Side-chain substitutions in a minibinder against cyanophage Pam3 gp18

The starting design is an 89-residue minibinder that lays one of its β-strands alongside a strand of its target, the cyanophage baseplate Pam3 plug gp18 domain-containing protein.

Target sequence: MREIPLRAIPNQRLAVTLDDANWLITVKTARNMMLCDIQRDDVMVIQGSRLIPNAPLIPYACLGSTGNFAVLTEQDELPWWEHFESTQTLIYWGNDDRSETHPAGD

Starting design: MMLSEVIKRLEESGFTVKGLKELPNGVKRVRAERPGDVIVTADFRDDGEVVLVVASITYDDVEKELIFLKQDVEFFAENIDNIIPPRIN

Predicted complex (target, then binder):
Amino acid sequence: MREIPLRAIPNQRLAVTLDDANWLITVKTARNMMLCDIQRDDVMVIQGSRLIPNAPLIPYACLGSTGNFAVLTEQDELPWWEHFESTQTLIYWGNDDRSETHPAGD
Amino acid sequence: MMLSEVIKRLEESGFTVKGLKELPNGVKRVRAERPGDVIVTADFRDDGEVVLVVASITYDDVEKELIFLKQDVEFFAENIDNIIPPRIN
């Protein structure tokens, strides 16, 4: 699990290499909510999705052998950019879920 | 916010204007750079109004684009040193 530092600004895009994949994450504001886009190796995985608190941002149906992200918040507060340098943190973890959760399916 | 004010604030923070480029849609882009691989572009219209600022930086092995739409340009210009701290040795 790794912290990916966000700036406390309304819109940002991050390019980072994690577990041999090139991730491009856009965190953006629409009206009074935060949205995200996530690309892995130049392929759009999610686009225009609302940032949710304390839960994986990429649905498991979209996962291959890839990691996932979450925005950690206090008391399930909705993600909001003013808190990104204080109480709200973007994290990443490697993807072992498929190999861990497959009970014998070949 | 007008381009002349954005440029003034950038130069006060150690940036130097390095180029100007015309974009589609009647928009122009100025590029400013500061030592340490910090690049800022400002897109502006013919009347000089800045409609987009993008700062490209690398912190903690993460490449970031910090994006300021028209309504946020003044916030960027007034807070450059907090948003992109100068690296002085």
């Amino acid at each position: 699990m790794r912290e990916i530092p966000l700036r406390a600004i309304p819109n940002q895009r991050l390019a980072v290499t994690l577990d041999d994949a090139n991730w491009l994450i856009t965190v953006k504001t629409a009206r009074n909510m935060m949205l995200c886009d996530i690309q892995r190796d130049d392929v759009m995985v999610i686009q225009g999705s609302r940032l949710i608190p304390n839960a994986p941002l990429i649905p498991y149906a979209c996962l291959g052998s890839t990691g996932n992200f979450a925005v950690l918040t206090e008391q399930d507060e909705l993600p909001w950019w003013e808190h990104f340098e204080s109480t709200q943190t973007l994290i990443y973890w490697g993807n072992d879920d498929r190999s861990e959760t497959h009970p014998a399916g070949d | 916010m007008m381009l002349s004010e954005v440029i003034k604030r950038l130069e006060e923070s150690g940036f130097t204007v390095k180029g100007l480029k015309e974009l589609p849609n009647g928009v122009k882009r100025v590029r400013a750079e500061r030592p340490g691989d910090v690049i800022v572009t400002a897109d502006f219209r013919d009347d000089g109004e800045v409609v987009l600022v993008v700062a490209s930086i690398t912190y903690d092995d993460v490449e970031k684009e910090l994006i300021f739409l028209k309504q946020d340009v003044e916030f960027f210009a007034e807070n450059i040193d907090n948003i992109i701290p100068p690296r002085i040795n």

All structures and outcomes here are computed rather than measured, with each substitution's effect inferred from how a model rates the predicted interface.

In the binder's fifth strand, Glu63, Glu65 and Ile67 form backbone hydrogen bonds with target Ala15, Arg13 and Asn11, while Leu66 and Phe68 rest against target Ile9. In its second helix, Asp72 meets target Pro10, and the backbones of Asn82 and Ile83 bond to target Arg7. Residues belong to the binder unless marked as the target's.

1. Tyrosine in place of Leu66 is predicted to diminish binding. The leucine lies against target Ile9, but the variant cannot be placed reliably, so its contacts are unknown. The aromatic ring may be too bulky for this strand position, and the starting design remains the running best.

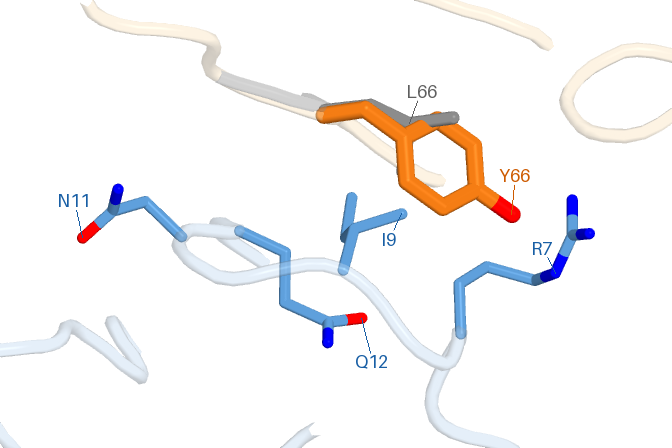
Tyrosine (orange) in place of Leu66 (gray), overlaid on the earlier pose, with target Arg7, Ile9, Asn11 and Gln12 in blue. Here and below, any dashes link polar atoms that lie close in one sampled model; the description keeps to bonds found in a majority of the models.

2. Arginine in place of Asn82, with leucine in place of Ile84, is predicted to boost binding greatly. Helix position 82 keeps its backbone bond to target Arg7, and loop position 84 has no lasting contact before or after. These contacts do not explain the gain or show which substitution supplies it. Both enter the running best.

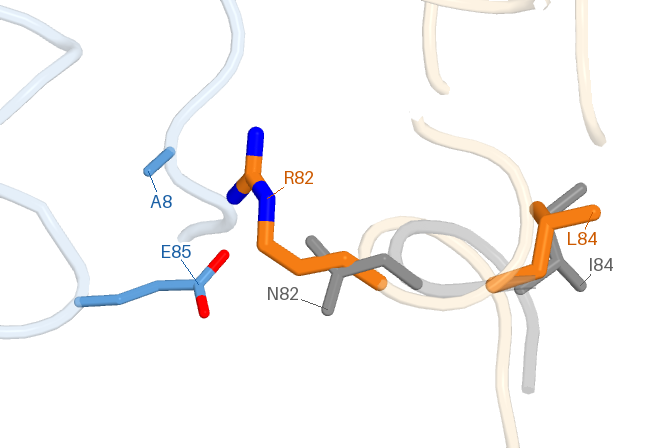
Arginine in place of Asn82 and leucine in place of Ile84, with target Ala8 and Glu85.

3. Tyrosine in place of Glu63 leaves predicted binding essentially unchanged. The backbone bond to target Ala15 persists, as strand pairing can with many side chains, and the tyrosine now leans on that alanine. The added contact seems to be worth little, and Glu63 stays.

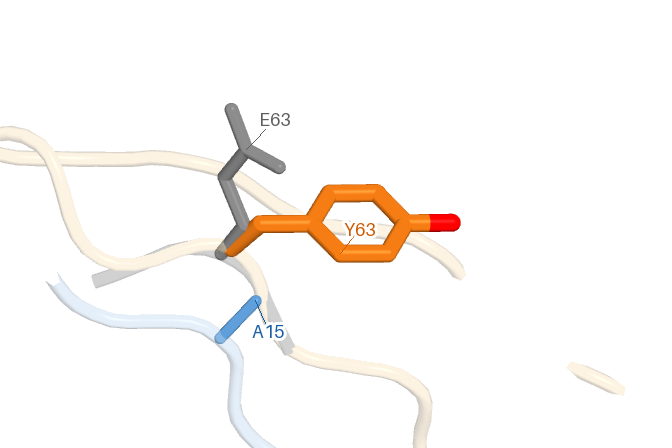
Tyrosine in place of Glu63, with target Ala15.

4. With isoleucine in place of Asp60 and aspartate in place of Arg82, the design is predicted to bind more weakly. Loop position 60 loses a faint contact with target Arg2, while position 82 retains its backbone bond to target Arg7. Aspartate may be repelled by nearby target Glu85, although either substitution could be responsible. Neither is kept.

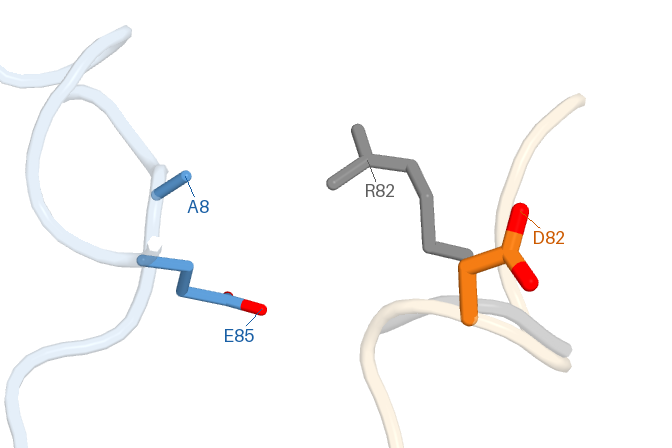
Aspartate in place of Arg82, with target Ala8 and Glu85.

5. Aspartate in place of both Lys64 and Leu66 has a negative predicted effect. In the running best, Lys64 bonds to the backbone of target Pro5 and lies along target Leu14, and Leu66 contacts target Arg7 and Ile9. Neither aspartate holds a contact, and the binder adopts a different pose. Short, charged side chains probably cannot cover this largely nonpolar patch, and the pair is dropped.

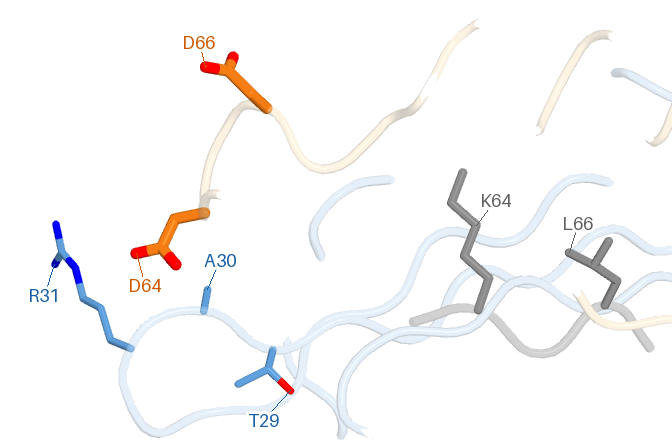
Aspartate in place of Lys64 and Leu66, with the old binder overlaid on the new pose near target Thr29, Ala30 and Arg31.

6. Alanine in place of Val53, together with phenylalanine in place of Ile67, is predicted to diminish binding sharply. Ile67 pairs with and rests against target Asn11, whereas Val53, in the fourth strand, has no regular target partner. The variant has no dependable pose, so crowding by the ring and loosening of the binder's fold are only possibilities. The running best stands.

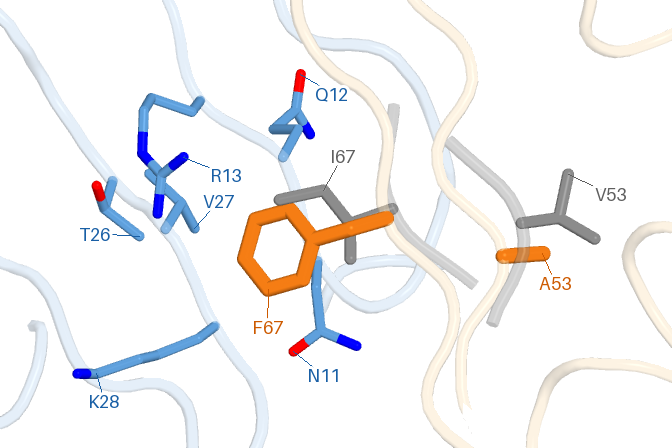
Phenylalanine in place of Ile67 and alanine in place of Val53, with target Asn11 to Arg13 and Thr26 to Lys28.

7. For glutamate in place of Asp60 and histidine in place of Ile67, the predicted effect is strongly negative. His67 preserves the contacts with target Asn11. Tyr59, Glu60 and Val62 even gain contact with target Pro5, so the contacts leave the loss unexplained. This trial and the previous one both remove Ile67, whose β-branched shape may suit the strand, but neither isolates it. Both substitutions are discarded.

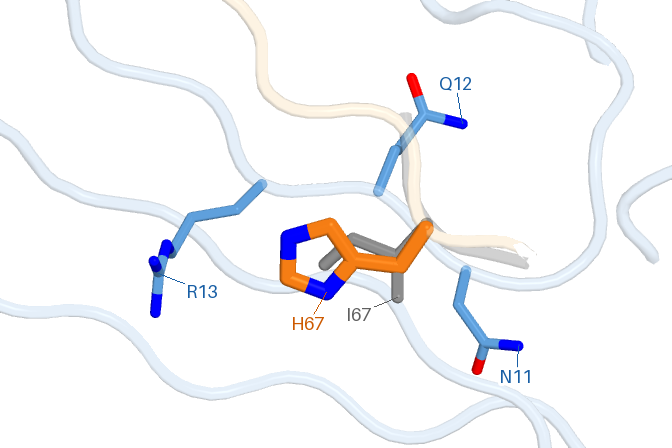
Histidine in place of Ile67, with target Asn11, Gln12 and Arg13.

8. A variant with phenylalanine in place of Ile67 and aspartate in place of Leu69 is predicted to bind far more weakly. Both original strand residues meet target Asn11, Leu69 only lightly, and the variant's placement is too uncertain to interpret. Another large loss on replacing Ile67 strengthens the case for isoleucine, though the new charge at 69 may contribute. The variant is set aside.

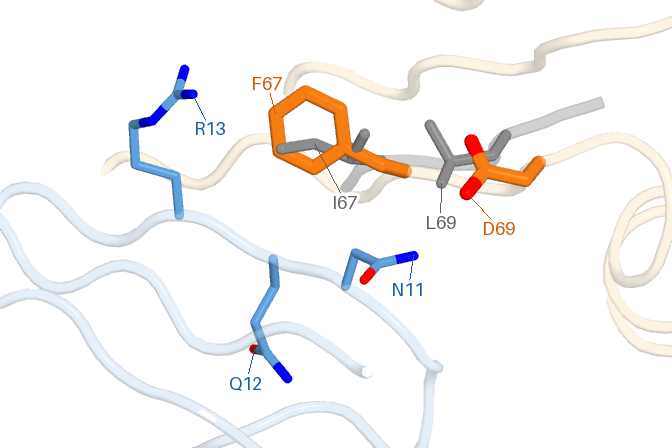
Phenylalanine in place of Ile67 and aspartate in place of Leu69, with target Asn11, Gln12 and Arg13.

9. Leucine in place of Phe75 has a positive predicted effect. From the second helix, phenylalanine reaches target Trp81, whereas leucine meets both target Trp81 and Pro10. Arg82 also gains a hydrogen bond to the backbone of target Ala8. The smaller hydrophobic side chain may let the helix settle more closely, and it joins the running best.

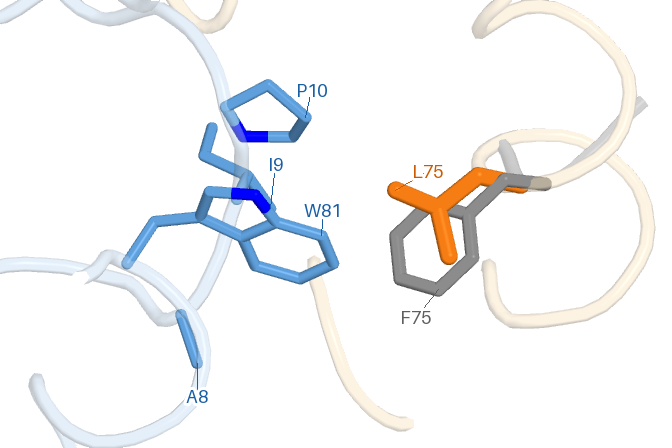
Leucine in place of Phe75, with target Ala8, Ile9, Pro10 and Trp81.

10. Glycine in place of Asp61 and phenylalanine in place of Leu75 are together predicted to diminish binding greatly. Loop position 61 gives up glancing contacts, and position 75 no longer reaches target Pro10. Leu66 parts from target Arg7, and Arg82 loses its bond to target Ala8 and a salt bridge with target Glu85. Undoing the previous substitution probably explains part of the loss, and glycine's flexibility may add to it. Asp61 and Leu75 stay.

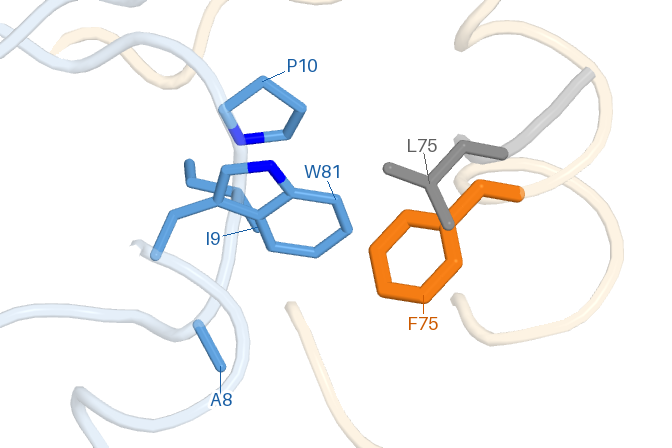
Phenylalanine in place of Leu75, with target Ala8, Ile9, Pro10 and Trp81.

11. With glutamate in place of Tyr59 and leucine in place of Ile83, the design is predicted to bind much more tightly. Tyr59, in the fourth strand, has no stable contact, but glutamate forms a salt bridge with target Arg7. Leu83 keeps the backbone bond to that arginine and the contact with target Ile9, and now lies against the arginine too. Although Arg82 loses its hydrogen bonds to target Arg7 and Ala8, engaging target Arg7 through both charge and packing appears to outweigh this. The pair is carried forward.

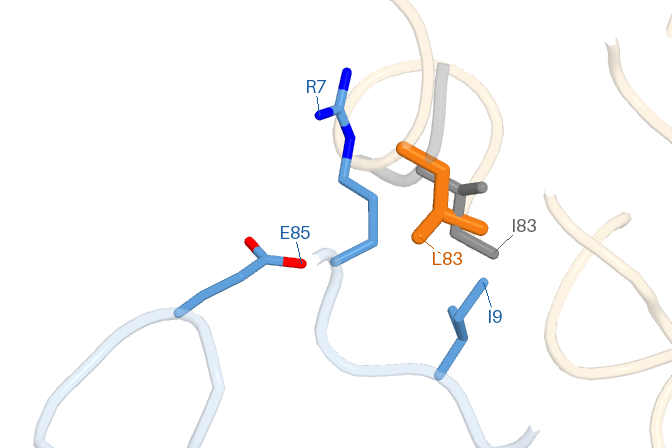
Leucine in place of Ile83, with target Arg7, Ile9 and Glu85.

12. Glutamine in place of Glu59 is predicted to diminish binding. The salt bridge with target Arg7 fades to a marginal contact, and Asp60 loses a backbone bond to target Arg2, although Arg82 regains one to target Arg7. Because glutamine is similar in size but neutral, the comparison suggests that the charge itself matters. Glu59 is retained.

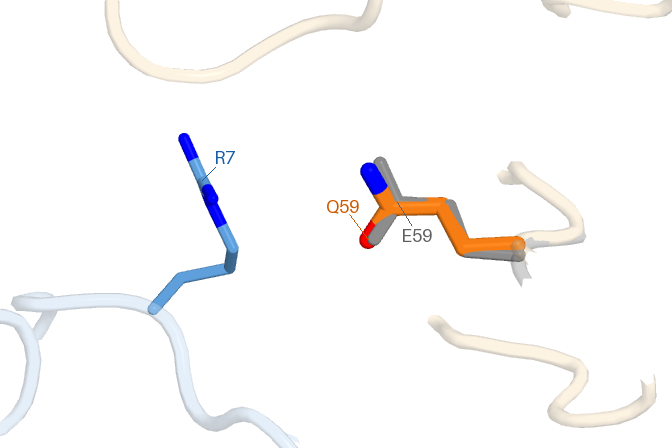
Glutamine in place of Glu59, with target Arg7.

13. For lysine in place of Arg82 and proline in place of Leu83, the predicted effect is negative. Lysine maintains the salt bridge with target Glu85, but proline only grazes target Arg7, losing the backbone bond to it and the contact with target Ile9. Proline often distorts helices and is the likelier cause, though lysine may share the cost. Neither is adopted.

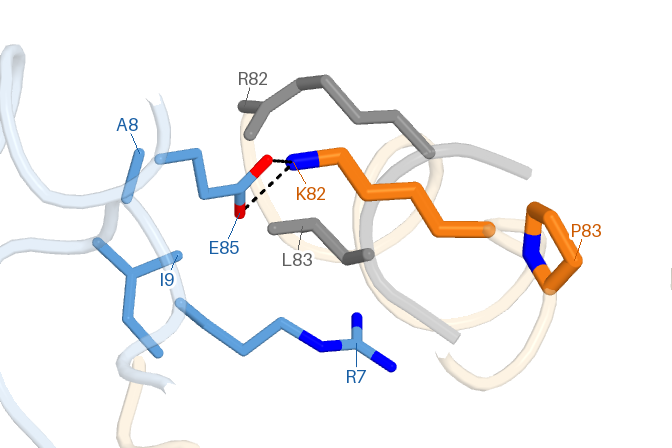
Lysine in place of Arg82 and proline in place of Leu83, with target Arg7, Ala8, Ile9 and Glu85.

14. Glutamine in place of Leu66 has a strongly negative predicted effect. It still meets target Ile9 but not target Arg7, and the backbone bonds from Leu83 to target Arg7 and from Asp60 to target Arg2 disappear. A polar amide probably fits poorly where leucine supplies a nonpolar surface. The running best is unchanged.

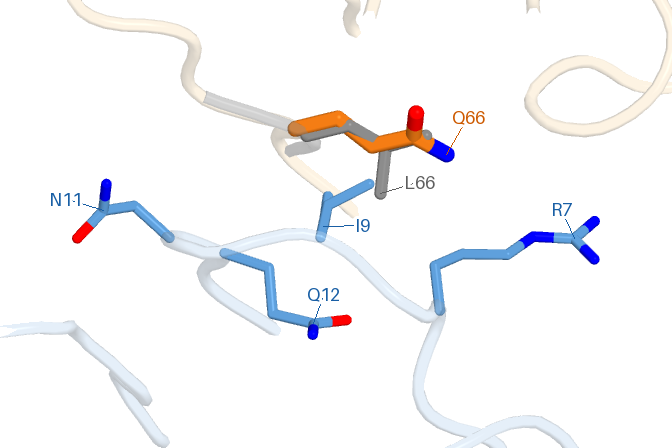
Glutamine in place of Leu66, with target Arg7, Ile9, Asn11 and Gln12.

15. With isoleucine in place of Leu66, the design is predicted to bind much more weakly. Isoleucine likewise contacts target Ile9 and misses target Arg7. Leu75 also separates from target Ile9, and Asp60 loses its bond to target Arg2. Since isoleucine differs from leucine only in branching, this site seems to demand shape as well as hydrophobicity. Leu66 stays.

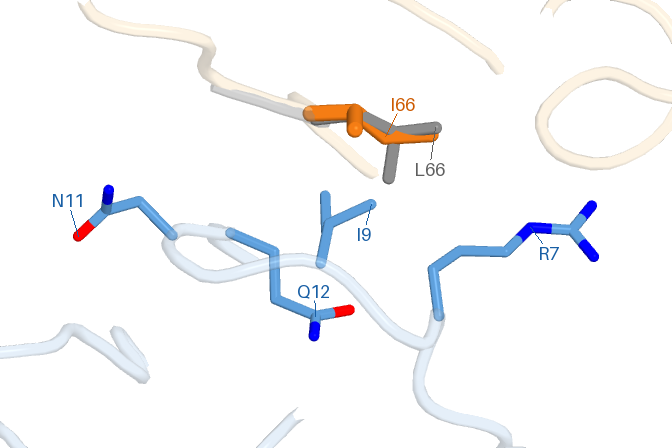
Isoleucine in place of Leu66, with target Arg7, Ile9, Asn11 and Gln12.

16. Glycine in place of Asp61, with lysine in place of Arg82, is predicted to diminish binding. Position 61 still brushes target Ala15 and Val16, but this time lysine makes no salt bridge with target Glu85, and Leu75 and Leu83 both lose contact with target Ile9. Arginine's broader charged group may anchor the helix better, or glycine may loosen the loop. Neither substitution is kept.

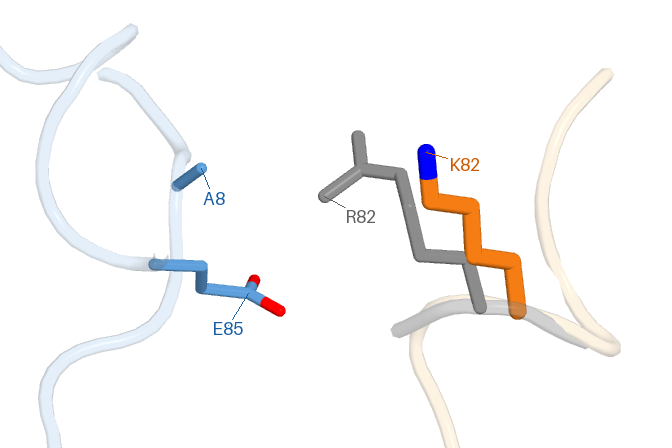
Lysine in place of Arg82, with target Ala8 and Glu85.

The overall best is the design from trial 11, which is predicted to bind far more tightly than the start. It differs by Glu59, Leu75, Arg82, Leu83 and Leu84.

Final design: MMLSEVIKRLEESGFTVKGLKELPNGVKRVRAERPGDVIVTADFRDDGEVVLVVASITEDDVEKELIFLKQDVELFAENIDRLLPPRIN

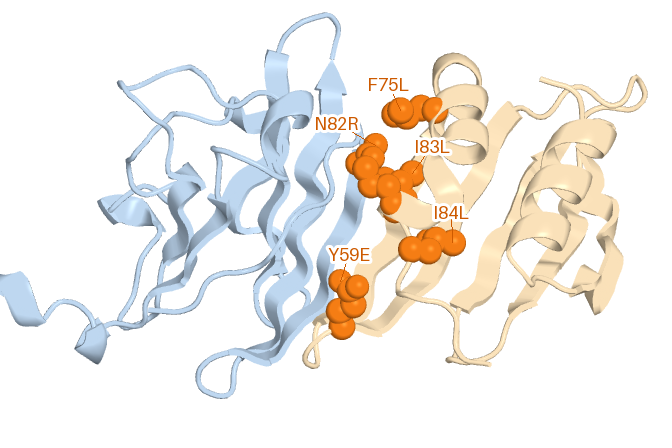
The final complex, with the target in pale blue, the binder in pale orange and the side chains that differ from the start as orange spheres.

The predictions favor a binder that pairs its strand with target Asn11, Arg13 and Ala15 through positions 67, 65 and 63, and surrounds target Arg7, Ile9 and Pro10 with well-fitted nonpolar side chains. Single substitutions support leucine at 66, leucine over phenylalanine at 75, and a negative charge at 59 facing target Arg7. Paired substitutions give less direct support to isoleucine at 67, leucine at 83, and arginine at 82 near target Glu85, while the contribution of Leu84 is unresolved.

The predictions disfavor aromatic, polar or β-branched replacements for Leu66 and loss of the charge at 59. More tentatively, they disfavor rings at 67, aspartate at 64 or 82, proline at 83 and glycine at 61.